Client: The target is a PilZ domain-containing protein from Rhodanobacteraceae: MTAKVIPLEQRRAPRKRAAASPLVTDTISARPLGHLCNLSASGVLLIAPGRPRSEAVFQVRLPLGESPAAAIELGLQEQWHQAANAGQVWVGYRIIAIAPQDAVTLVQWLQRA

The starting antibody Fv is: VH: QVQLQESGPGLVKPSETLSLTCTVSGFSLTKYSVHWVRQAPGKGLEWLGVIYLDEDTDYNTPFTSRLTISVDTSKNQFSLKLSSVTAADTAVYYCARATEGALDHWGQGTLVTVSS VL: EIVLTQSPDFQSVTPKEKVTITCRASQSVISALHWYQQKPDQSPKLLIKHASTLHSGIPSRFSGSGSGTDFTLTINSLEAEDAATYYCQQGYSYTSTFGQGTKLEIK

Predicted structure:
């Protein structure tokens, strides 16, 4: 089943910090992927305890609040990674799939102060 | 209702393999990872390892050479095998379901005594 | 390995008082810090997840705070039923660890 791709902004969108740093989880394996640092309409930055051991493409669950209804599901593709402090790794992802209702939730979250 | 229940022999001889089963119900094996934790009498909790939905595992470092965690989805069962046991492996063994890394449902635990 | 150090190891407290238990991580665990209660001869029970989120069914007198390396569990008005051992757990690293535990007794 092909996920419906909602066109996000064609230009680089501003990044919004996720102060709560919620855990982002691979929905296929239930393995933790990393903690959310920031995201935009087109990209996600995580911090992880080490290099991911799995594929460059993931289906993930990303909480955007405390309510289960505030979580969204995304397809992510790794774009780059970089060593960080204490053996941690910054990992930059591109959003490659998002369902229409989750895209609405993401846009609303990005627009909040 | 989510339930987990550990079972196995209560007594294991030194140098043999400890073998435990965790039987689960009330949740889908395709959605949640399962962890094993143990507690020696009078001591704190010790994390042993986790099995993920793709059957990949992570083990606590001291146990990597002796510990095997597996799943049989047709039986709704997770298994733990710990080889070459000593008296230091005497403990209550728990299985627990994780949601986003938090262990939100635990079995009742089963005591395993390692003794000649 | 990320070591979690709890303080105090033991505390005897009077009902209705406020109790604070701390957990210090040897390196940052961001917000992947969970708190458990274990009563004698029982399995552990999840109280607080992700540093500060109260687990479903847990009384509101329990709360958690902190991020990074320093975390606190607070019981705002101790009940007799809260006599138990409390553990913190980090779920940040690929290999999880528990703190050594804090035992609370009622005077």
């Amino acid at each position: 089943m092909t996920a419906k791709v909602i066109p996000l902004e064609q230009r680089r969108a501003p990044r919004k910090r996720a102060a709560a740093s919620p855990l982002v989880t691979d929905t296929i394996s239930a393995r933790p992927l990393g903690h959310l640092c920031n995201l935009s309409a087109s990209g996600v930055l995580l911090i992880a305890p080490g290099r991911p051991r799995s594929e460059a493409v993931f289906q993930v669950r990303l909480p955007l609040g405390e309510s289960p209804a505030a979580a969204i599901e995304l397809g992510l593709q790794e774009q780059w990674h970089q060593a960080a402090n204490a053996g941690q790794v910054w990992v930059g992802y591109r959003i490659i799939a998002i369902a229409p209702q989750d895209a609405v939730t993401l846009v609303q979250w990005l627009q909040r102060a | 209702q989510v339930q987990l229940q550990e079972s196995g022999p209560g007594l294991v001889k030194p140098s043999e393999t400890l073998s435990l089963t965790c039987t689960v119900s009330g949740f889908s094996l395709t959605k949640y990872s399962v962890h094993w934790v143990r507690q020696a009498p009078g001591k704190g909790l010790e994390w042993l390892g986790v099995i993920y939905l793709d059957e990949d595992t992570d083990y606590n470092t001291p146990f990597t050479s002796r510990l095997t965690i597996s799943v049989d989805t047709s039986k709704n069962q997770f298994s733990l095998k710990l080889s070459s046991v000593t008296a230091a492996d005497t403990a209550v063994y728990y299985c627990a379901r994780a949601t986003e890394g938090a262990l939100d449902h635990w079995g009742q635990g089963t005591l395993v005594t390692v003794s000649s | 390995e990320i070591v979690l150090t709890q303080s105090p190891d033991f505390q005897s407290v009077t009902p209705k008082e406020k109790v604070t238990i701390t957990c210090r991580a040897s390196q940052s665990v961001i917000s992947a810090l969970h708190w458990y209660q274990q009563k004698p001869d029982q399995s552990p029970k999840l109280l607080i997840k992700h540093a500060s989120t109260l687990h479903s069914g847990i009384p509101s007198r329990f709360s958690g705070s902190g991020s990074g390396t320093d975390f606190t569990l607070t019981i705002n008005s101790l009940e007799a039923e809260d006599a138990a051992t409390y553990y913190c757990q980090q779920g940040y690293s690929y290999t999880s660890t528990f703190g050594q535990g804090t035992k609370l007794e009622i005077k």

Where do they meet?

Consultant: Numbering is sequential along each chain, and residues without VH or VL belong to the target. VH Tyr52 and VH Leu53 cover the loop from Ile28 to Pro32. VH Asp56 and VH Asp58 pair with Arg31 and Arg53, and VH Glu100 with Arg61. VL meets Ser21, His35, Gln88 and the loop from Pro49 to Arg51. All structures and binding changes here are predictions, not measurements.

Client: Does VH glutamate 100 to serine, with VL tyrosine 92 to arginine, make a better binder?

Consultant: No, a far poorer one is predicted, with no reliable pose. It gives up the Arg61 salt bridge and the ring lying against His35, Pro49 and Gln88. Either loss could be responsible.

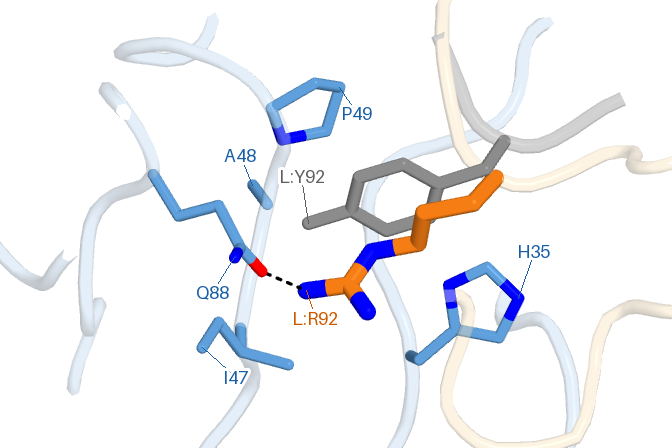
VL tyrosine 92 to arginine near His35, Pro49 and Gln88, with the old side chain gray, the new orange and target residues blue. In every panel, a dashed line is a polar contact in that particular model; the text follows the consensus of the predictions, so the two can differ.

Client: Is VH lysine 31 to valine, with VH tyrosine 52 to glutamine, an upgrade?

Consultant: It is a steep predicted downgrade. The lysine only grazes Ala30, while the tyrosine rests on Ala30, Arg31 and Pro32. That makes the ring the likelier loss, though the variant's placement is uncertain.

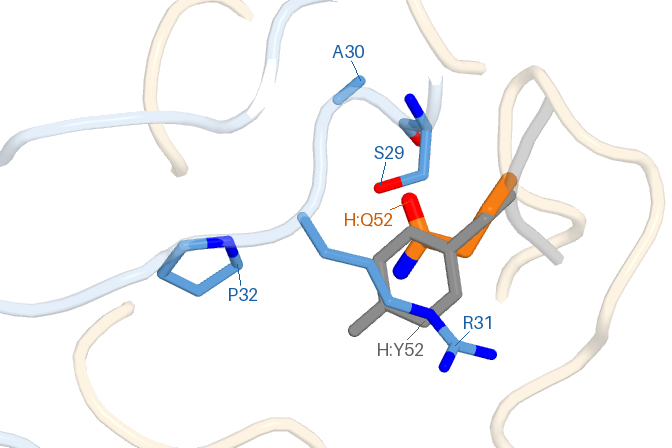
VH tyrosine 52 to glutamine, beside Ala30, Arg31 and Pro32.

Client: I only have budget for improvements. Does VL isoleucine 30 to alanine, with VL serine 93 to lysine, qualify?

Consultant: It doesn't; predicted binding falls sharply, and no clear pose emerges. Alanine may be too short to replace isoleucine against His35, or lysine may fit badly where serine skims Pro49.

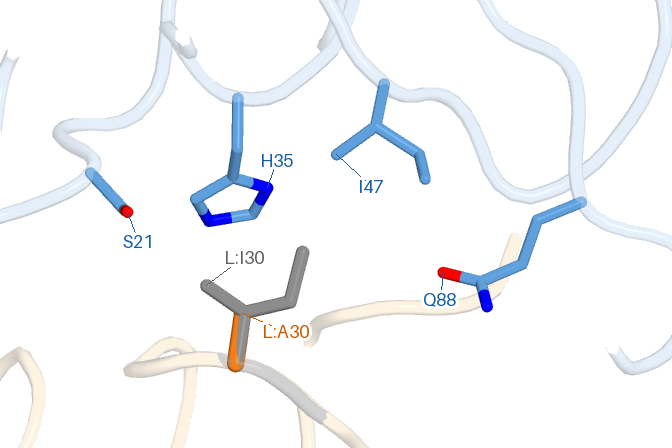
VL isoleucine 30 to alanine, overlaid on the earlier pose near His35 and Ile47.

Client: Does binding get worse or better with VL tyrosine 94 to isoleucine?

Consultant: Much worse, the prediction says. Tyrosine lies against Pro49 and Gly50 and hydrogen-bonds to the backbone of Gly50 and Arg51. Isoleucine has neither ring nor hydroxyl, which may explain the lack of a settled pose.

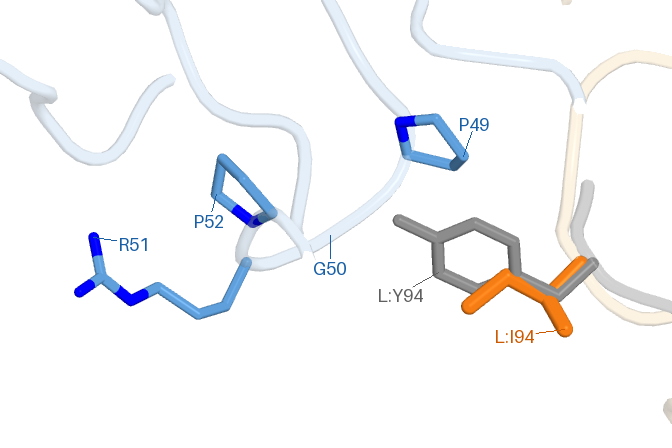
VL tyrosine 94 to isoleucine, beside Pro49, Gly50 and Arg51.

Client: Is the VL serine 31 to tyrosine variant a better binder?

Consultant: No, it is modelled as far poorer, without a dependable pose. Serine hydrogen-bonds to the Ser21 backbone, and tyrosine probably holds its hydroxyl too far out to do so.

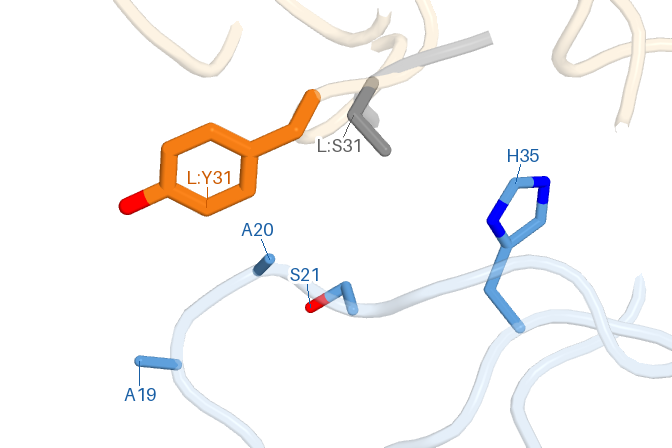
VL serine 31 to tyrosine, near Ala20, Ser21 and His35.

Client: Is VH tyrosine 52 to glutamate an upgrade?

Consultant: No, a large computed downgrade, with no trustworthy placement. An acid could in principle pair with Arg31, but the surface from Ala30 to Pro32 seems to need a ring's broad face.

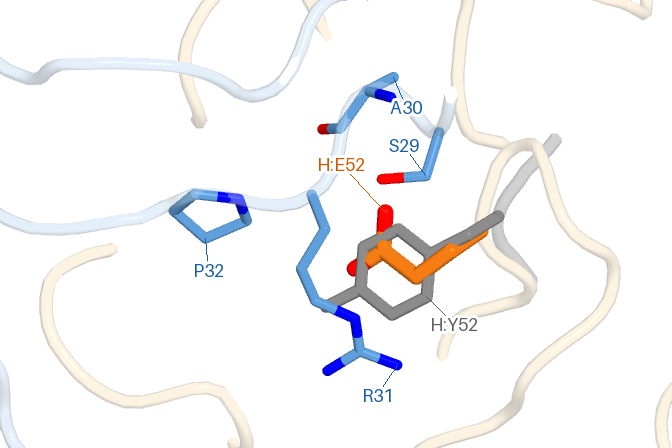
VH tyrosine 52 to glutamate, overlaid on the earlier pose near Arg31 and Pro32.

Client: Does VL tyrosine 92 to threonine merit the budget?

Consultant: It doesn't; expected binding drops steeply and the pose becomes uncertain. Threonine is probably too short to span His35, Pro49 and Gln88 as tyrosine does.

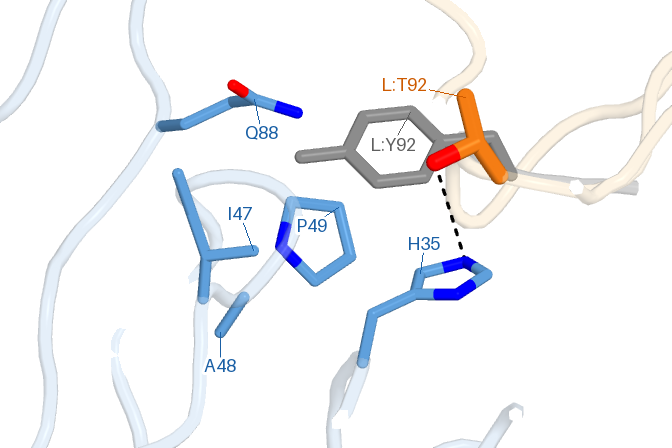
VL tyrosine 92 to threonine, among His35, Pro49 and Gln88.

Client: Worse or better with VH glycine 101 to glutamine?

Consultant: Better, by prediction. Glycine makes no lasting contact, whereas glutamine reaches Pro32, and neighbouring VH Glu100 now touches Leu23. The side chain appears to fill unused space. This variant replaces the start as the incumbent.

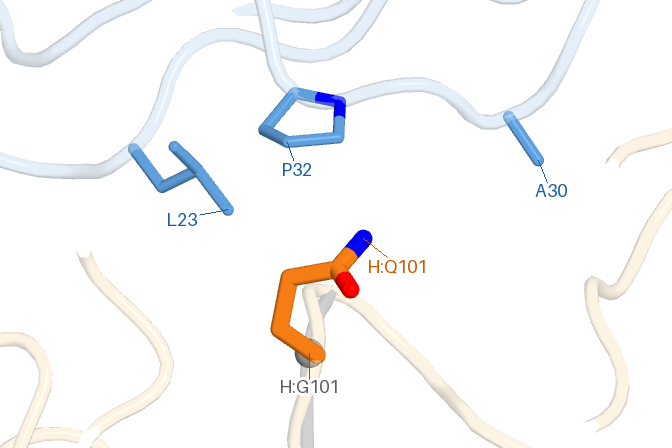
VH glycine 101 to glutamine, near Leu23 and Pro32.

Client: Does VH leucine 53 to phenylalanine make a better binder than the incumbent?

Consultant: No, a poorer one is predicted. Leucine nestles against Ile28, Ser29 and Ala30, with a backbone hydrogen bond to Ser29. Phenylalanine loses that bond and only brushes Ile28 and Ser29, perhaps because its bulk holds the loops apart.

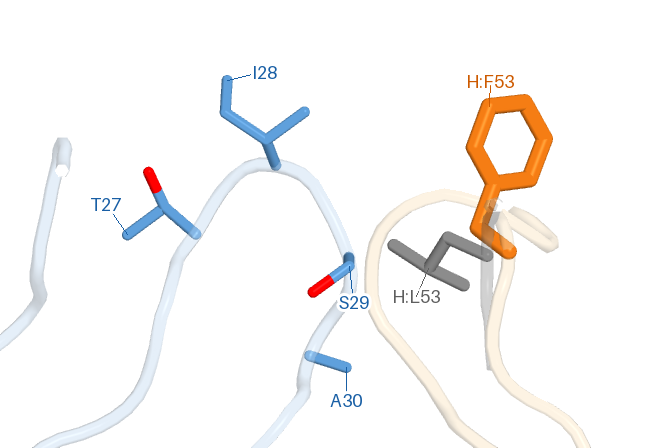
VH leucine 53 to phenylalanine, beside Ile28, Ser29 and Ala30.

Client: Is VH leucine 53 to glycine, with VH glutamate 55 to glycine, an upgrade?

Consultant: It is a predicted sideways move. Leucine's packing goes, but the Ser29 backbone bond survives, and the glutamate has no stable contact to lose. New contacts, including VH Asp54 on Ser29 and VH Asp56 on Arg31, may compensate. The incumbent stays.

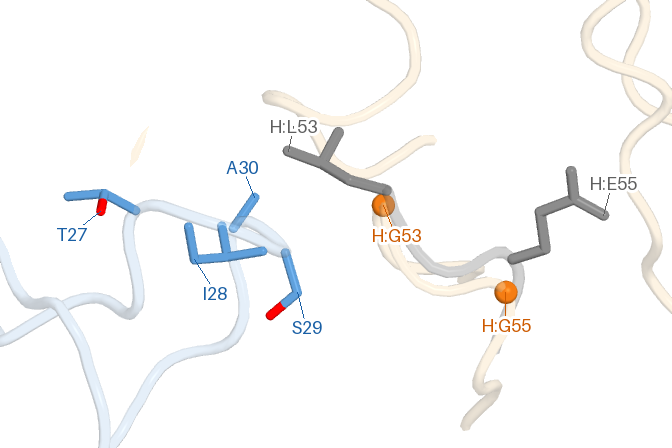
VH leucine 53 and VH glutamate 55 to glycine, near Ile28 and Ser29.

Client: Does VL threonine 53 to lysine qualify for funding?

Consultant: It doesn't; computed binding is flat. Threonine has no steady partner, and lysine only grazes Gly65 and Glu66, forming no salt bridge despite the nearby acid.

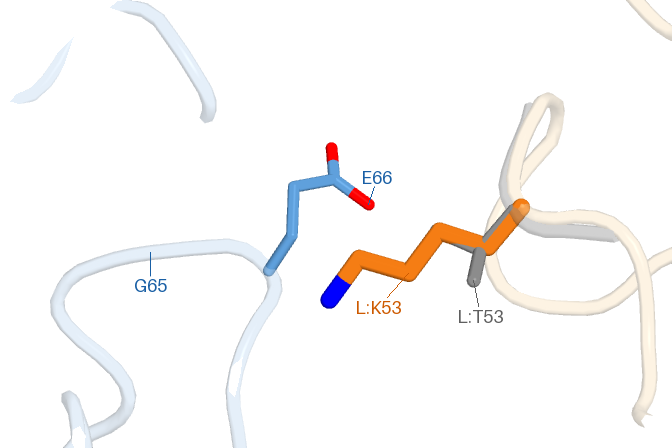
VL threonine 53 to lysine, near Gly65 and Glu66.

Client: Is binding worse or better with VH tyrosine 52 to tryptophan?

Consultant: Better, as modelled. The incumbent's tyrosine covers Ala30 and Arg31, and the larger indole takes in Pro32 too, plausibly burying more of the loop. VL Ile30 gains Ile47, while VL Tyr94 trades its Pro49 and Gly50 contacts for Pro32. This becomes the incumbent.

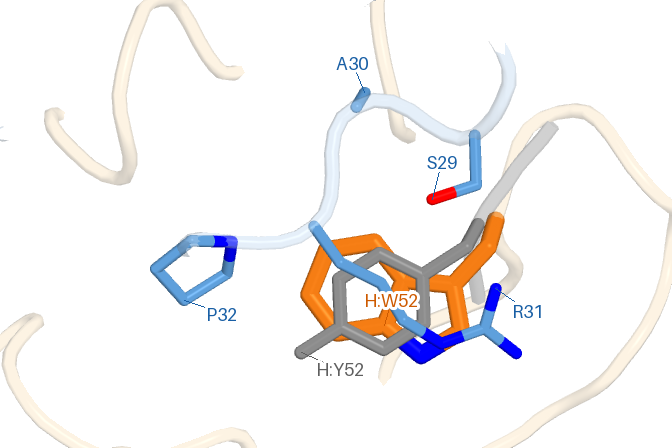
VH tyrosine 52 to tryptophan, beside Ala30, Arg31 and Pro32.

Client: Is the VH glutamine 101 to valine variant a better binder?

Consultant: No, it is predicted to be poorer. Both side chains rest on Pro32, so the contacts don't explain the difference.

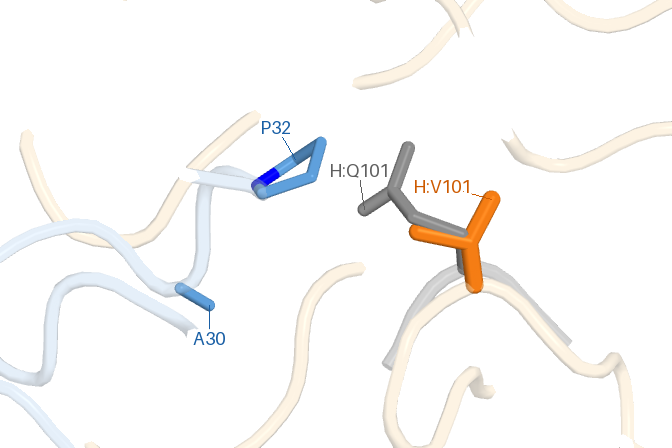
VH glutamine 101 to valine, near Ala30 and Pro32.

Client: Is VL serine 31 to tyrosine an upgrade on this incumbent?

Consultant: No, again a computed downgrade. Here the ring settles on Ala20 and Ser21, but that apparently fails to repay the lost hydrogen bond to the Ser21 backbone.

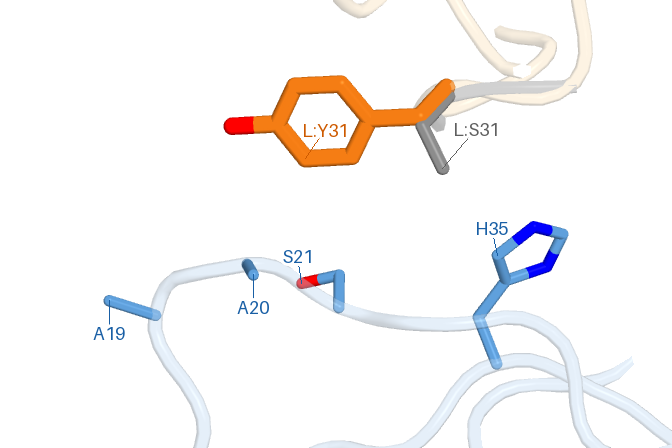
VL serine 31 to tyrosine, beside Ala20 and Ser21.

Client: Is VH serine 33 to threonine worth the budget?

Consultant: No; expected binding is level. Serine skims Ala30 and threonine skims Ser29 as well, so the extra methyl seems to bury little.

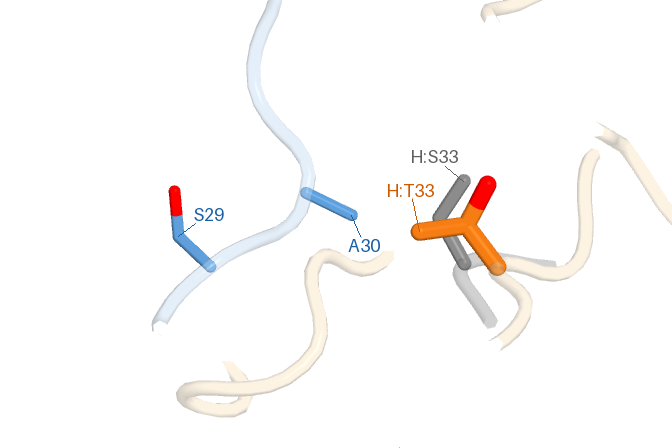
VH serine 33 to threonine, near Ser29 and Ala30.

Client: Worse or better with VH tryptophan 52 to glutamate plus VL glycine 91 to tryptophan?

Consultant: Far worse is the prediction, with no credible pose. The ring covering Ala30 to Pro32 goes, and glutamate there already fares badly alone. The new tryptophan might also crowd Pro32, which glycine just touches.

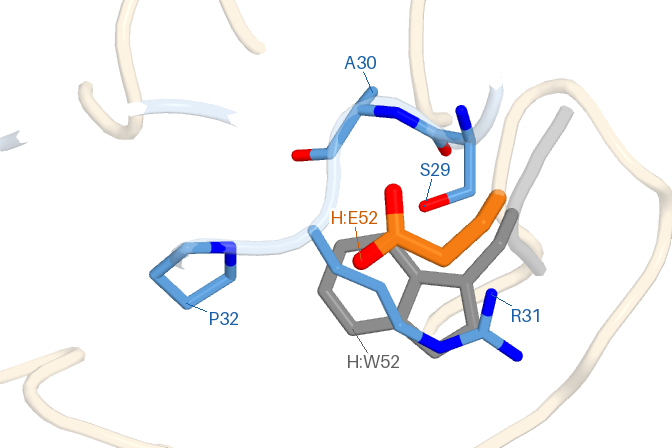
VH tryptophan 52 to glutamate, overlaid on the earlier pose near Ala30, Arg31 and Pro32.

Client: Does VL serine 31 to isoleucine, with VL tyrosine 92 to lysine, make a better binder?

Consultant: No, a far poorer one, as computed. The Fv sits differently, with isoleucine on Ile96 and lysine meeting Glu55, Ala56 and Val57. Losing the Ser21 bond and the ring against His35, Pro49 and Gln88 probably unseats it, and the new Glu55 salt bridge is no rescue.

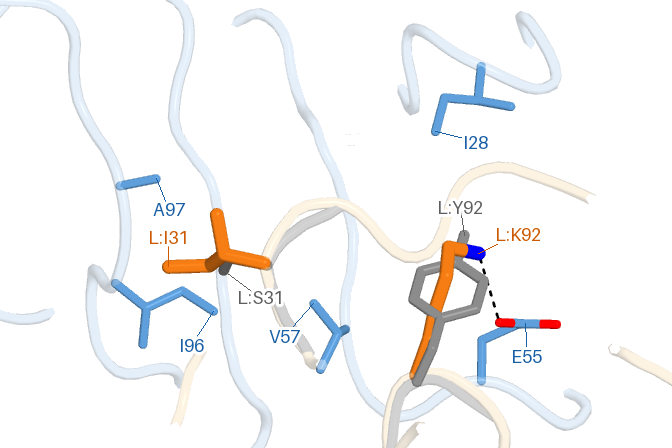
VL tyrosine 92 to lysine and VL serine 31 to isoleucine near Glu55, Val57 and Ile96, with the old binder overlaid on the new pose.

Client: Is VL alanine 32 to glycine, with VL tyrosine 92 to phenylalanine, an upgrade?

Consultant: Yes, a predicted upgrade, and both are kept. Phenylalanine still covers His35, Pro49 and Gln88, without the hydrogen bond to Gln88. Glycine, like alanine, only brushes His35. VL Ser31 gains a hydrogen bond to His35 and VL Gln27 reaches Ala86, while VH Glu100 leaves Leu23. The trimming may let VL settle closer, but neither substitution can be credited alone.

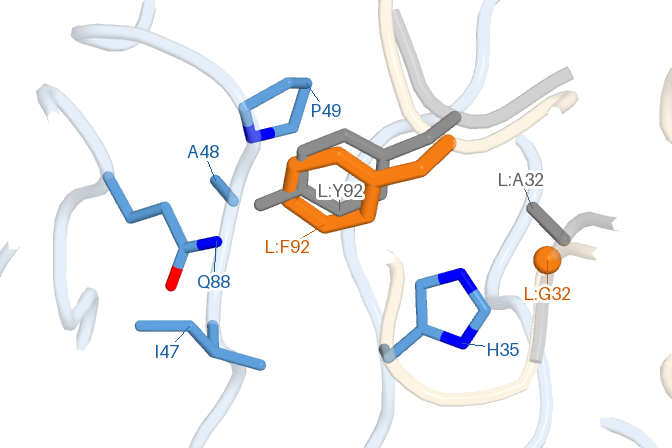
VL tyrosine 92 to phenylalanine and VL alanine 32 to glycine, near His35, Pro49 and Gln88.

Client: Which design is best overall?

Consultant: That one, with VH Trp52, VH Gln101, VL Gly32 and VL Phe92. It is predicted to bind far better than the start, with a confidently modelled interface: VH: QVQLQESGPGLVKPSETLSLTCTVSGFSLTKYSVHWVRQAPGKGLEWLGVIWLDEDTDYNTPFTSRLTISVDTSKNQFSLKLSSVTAADTAVYYCARATEQALDHWGQGTLVTVSS VL: EIVLTQSPDFQSVTPKEKVTITCRASQSVISGLHWYQQKPDQSPKLLIKHASTLHSGIPSRFSGSGSGTDFTLTINSLEAEDAATYYCQQGFSYTSTFGQGTKLEIK

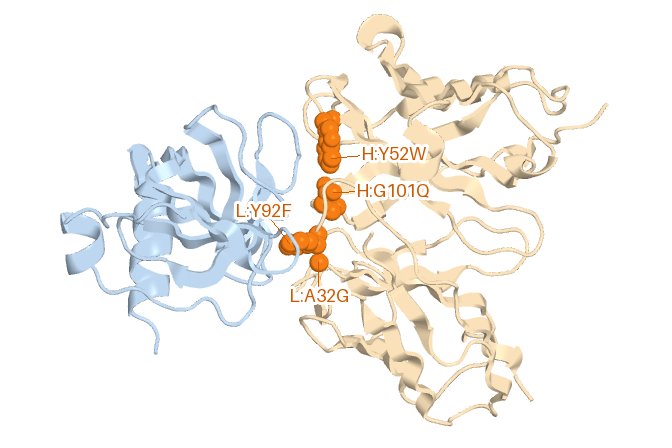
The final complex, with the target pale blue, the binder pale orange and side chains that differ from the start as orange spheres.

Client: So what does this target want?

Consultant: The predictions favor two aromatic anchors: tryptophan at VH 52 across Ala30 to Pro32, and a ring at VL 92 against His35, Pro49 and Gln88, where the hydroxyl seems dispensable. They also favor glutamine at VH 101 on Pro32, tyrosine at VL 94, serine at VL 31 for hydrogen bonding, and a residue at VH 53 that preserves the Ser29 backbone bond. VL Ile30 and the VH acids facing Arg31 and Arg61 look worth keeping, though no variant tests them alone. They disfavor replacing those rings with non-aromatic side chains, shortening VH 101, and putting bulky rings at VH 53 or VL 31.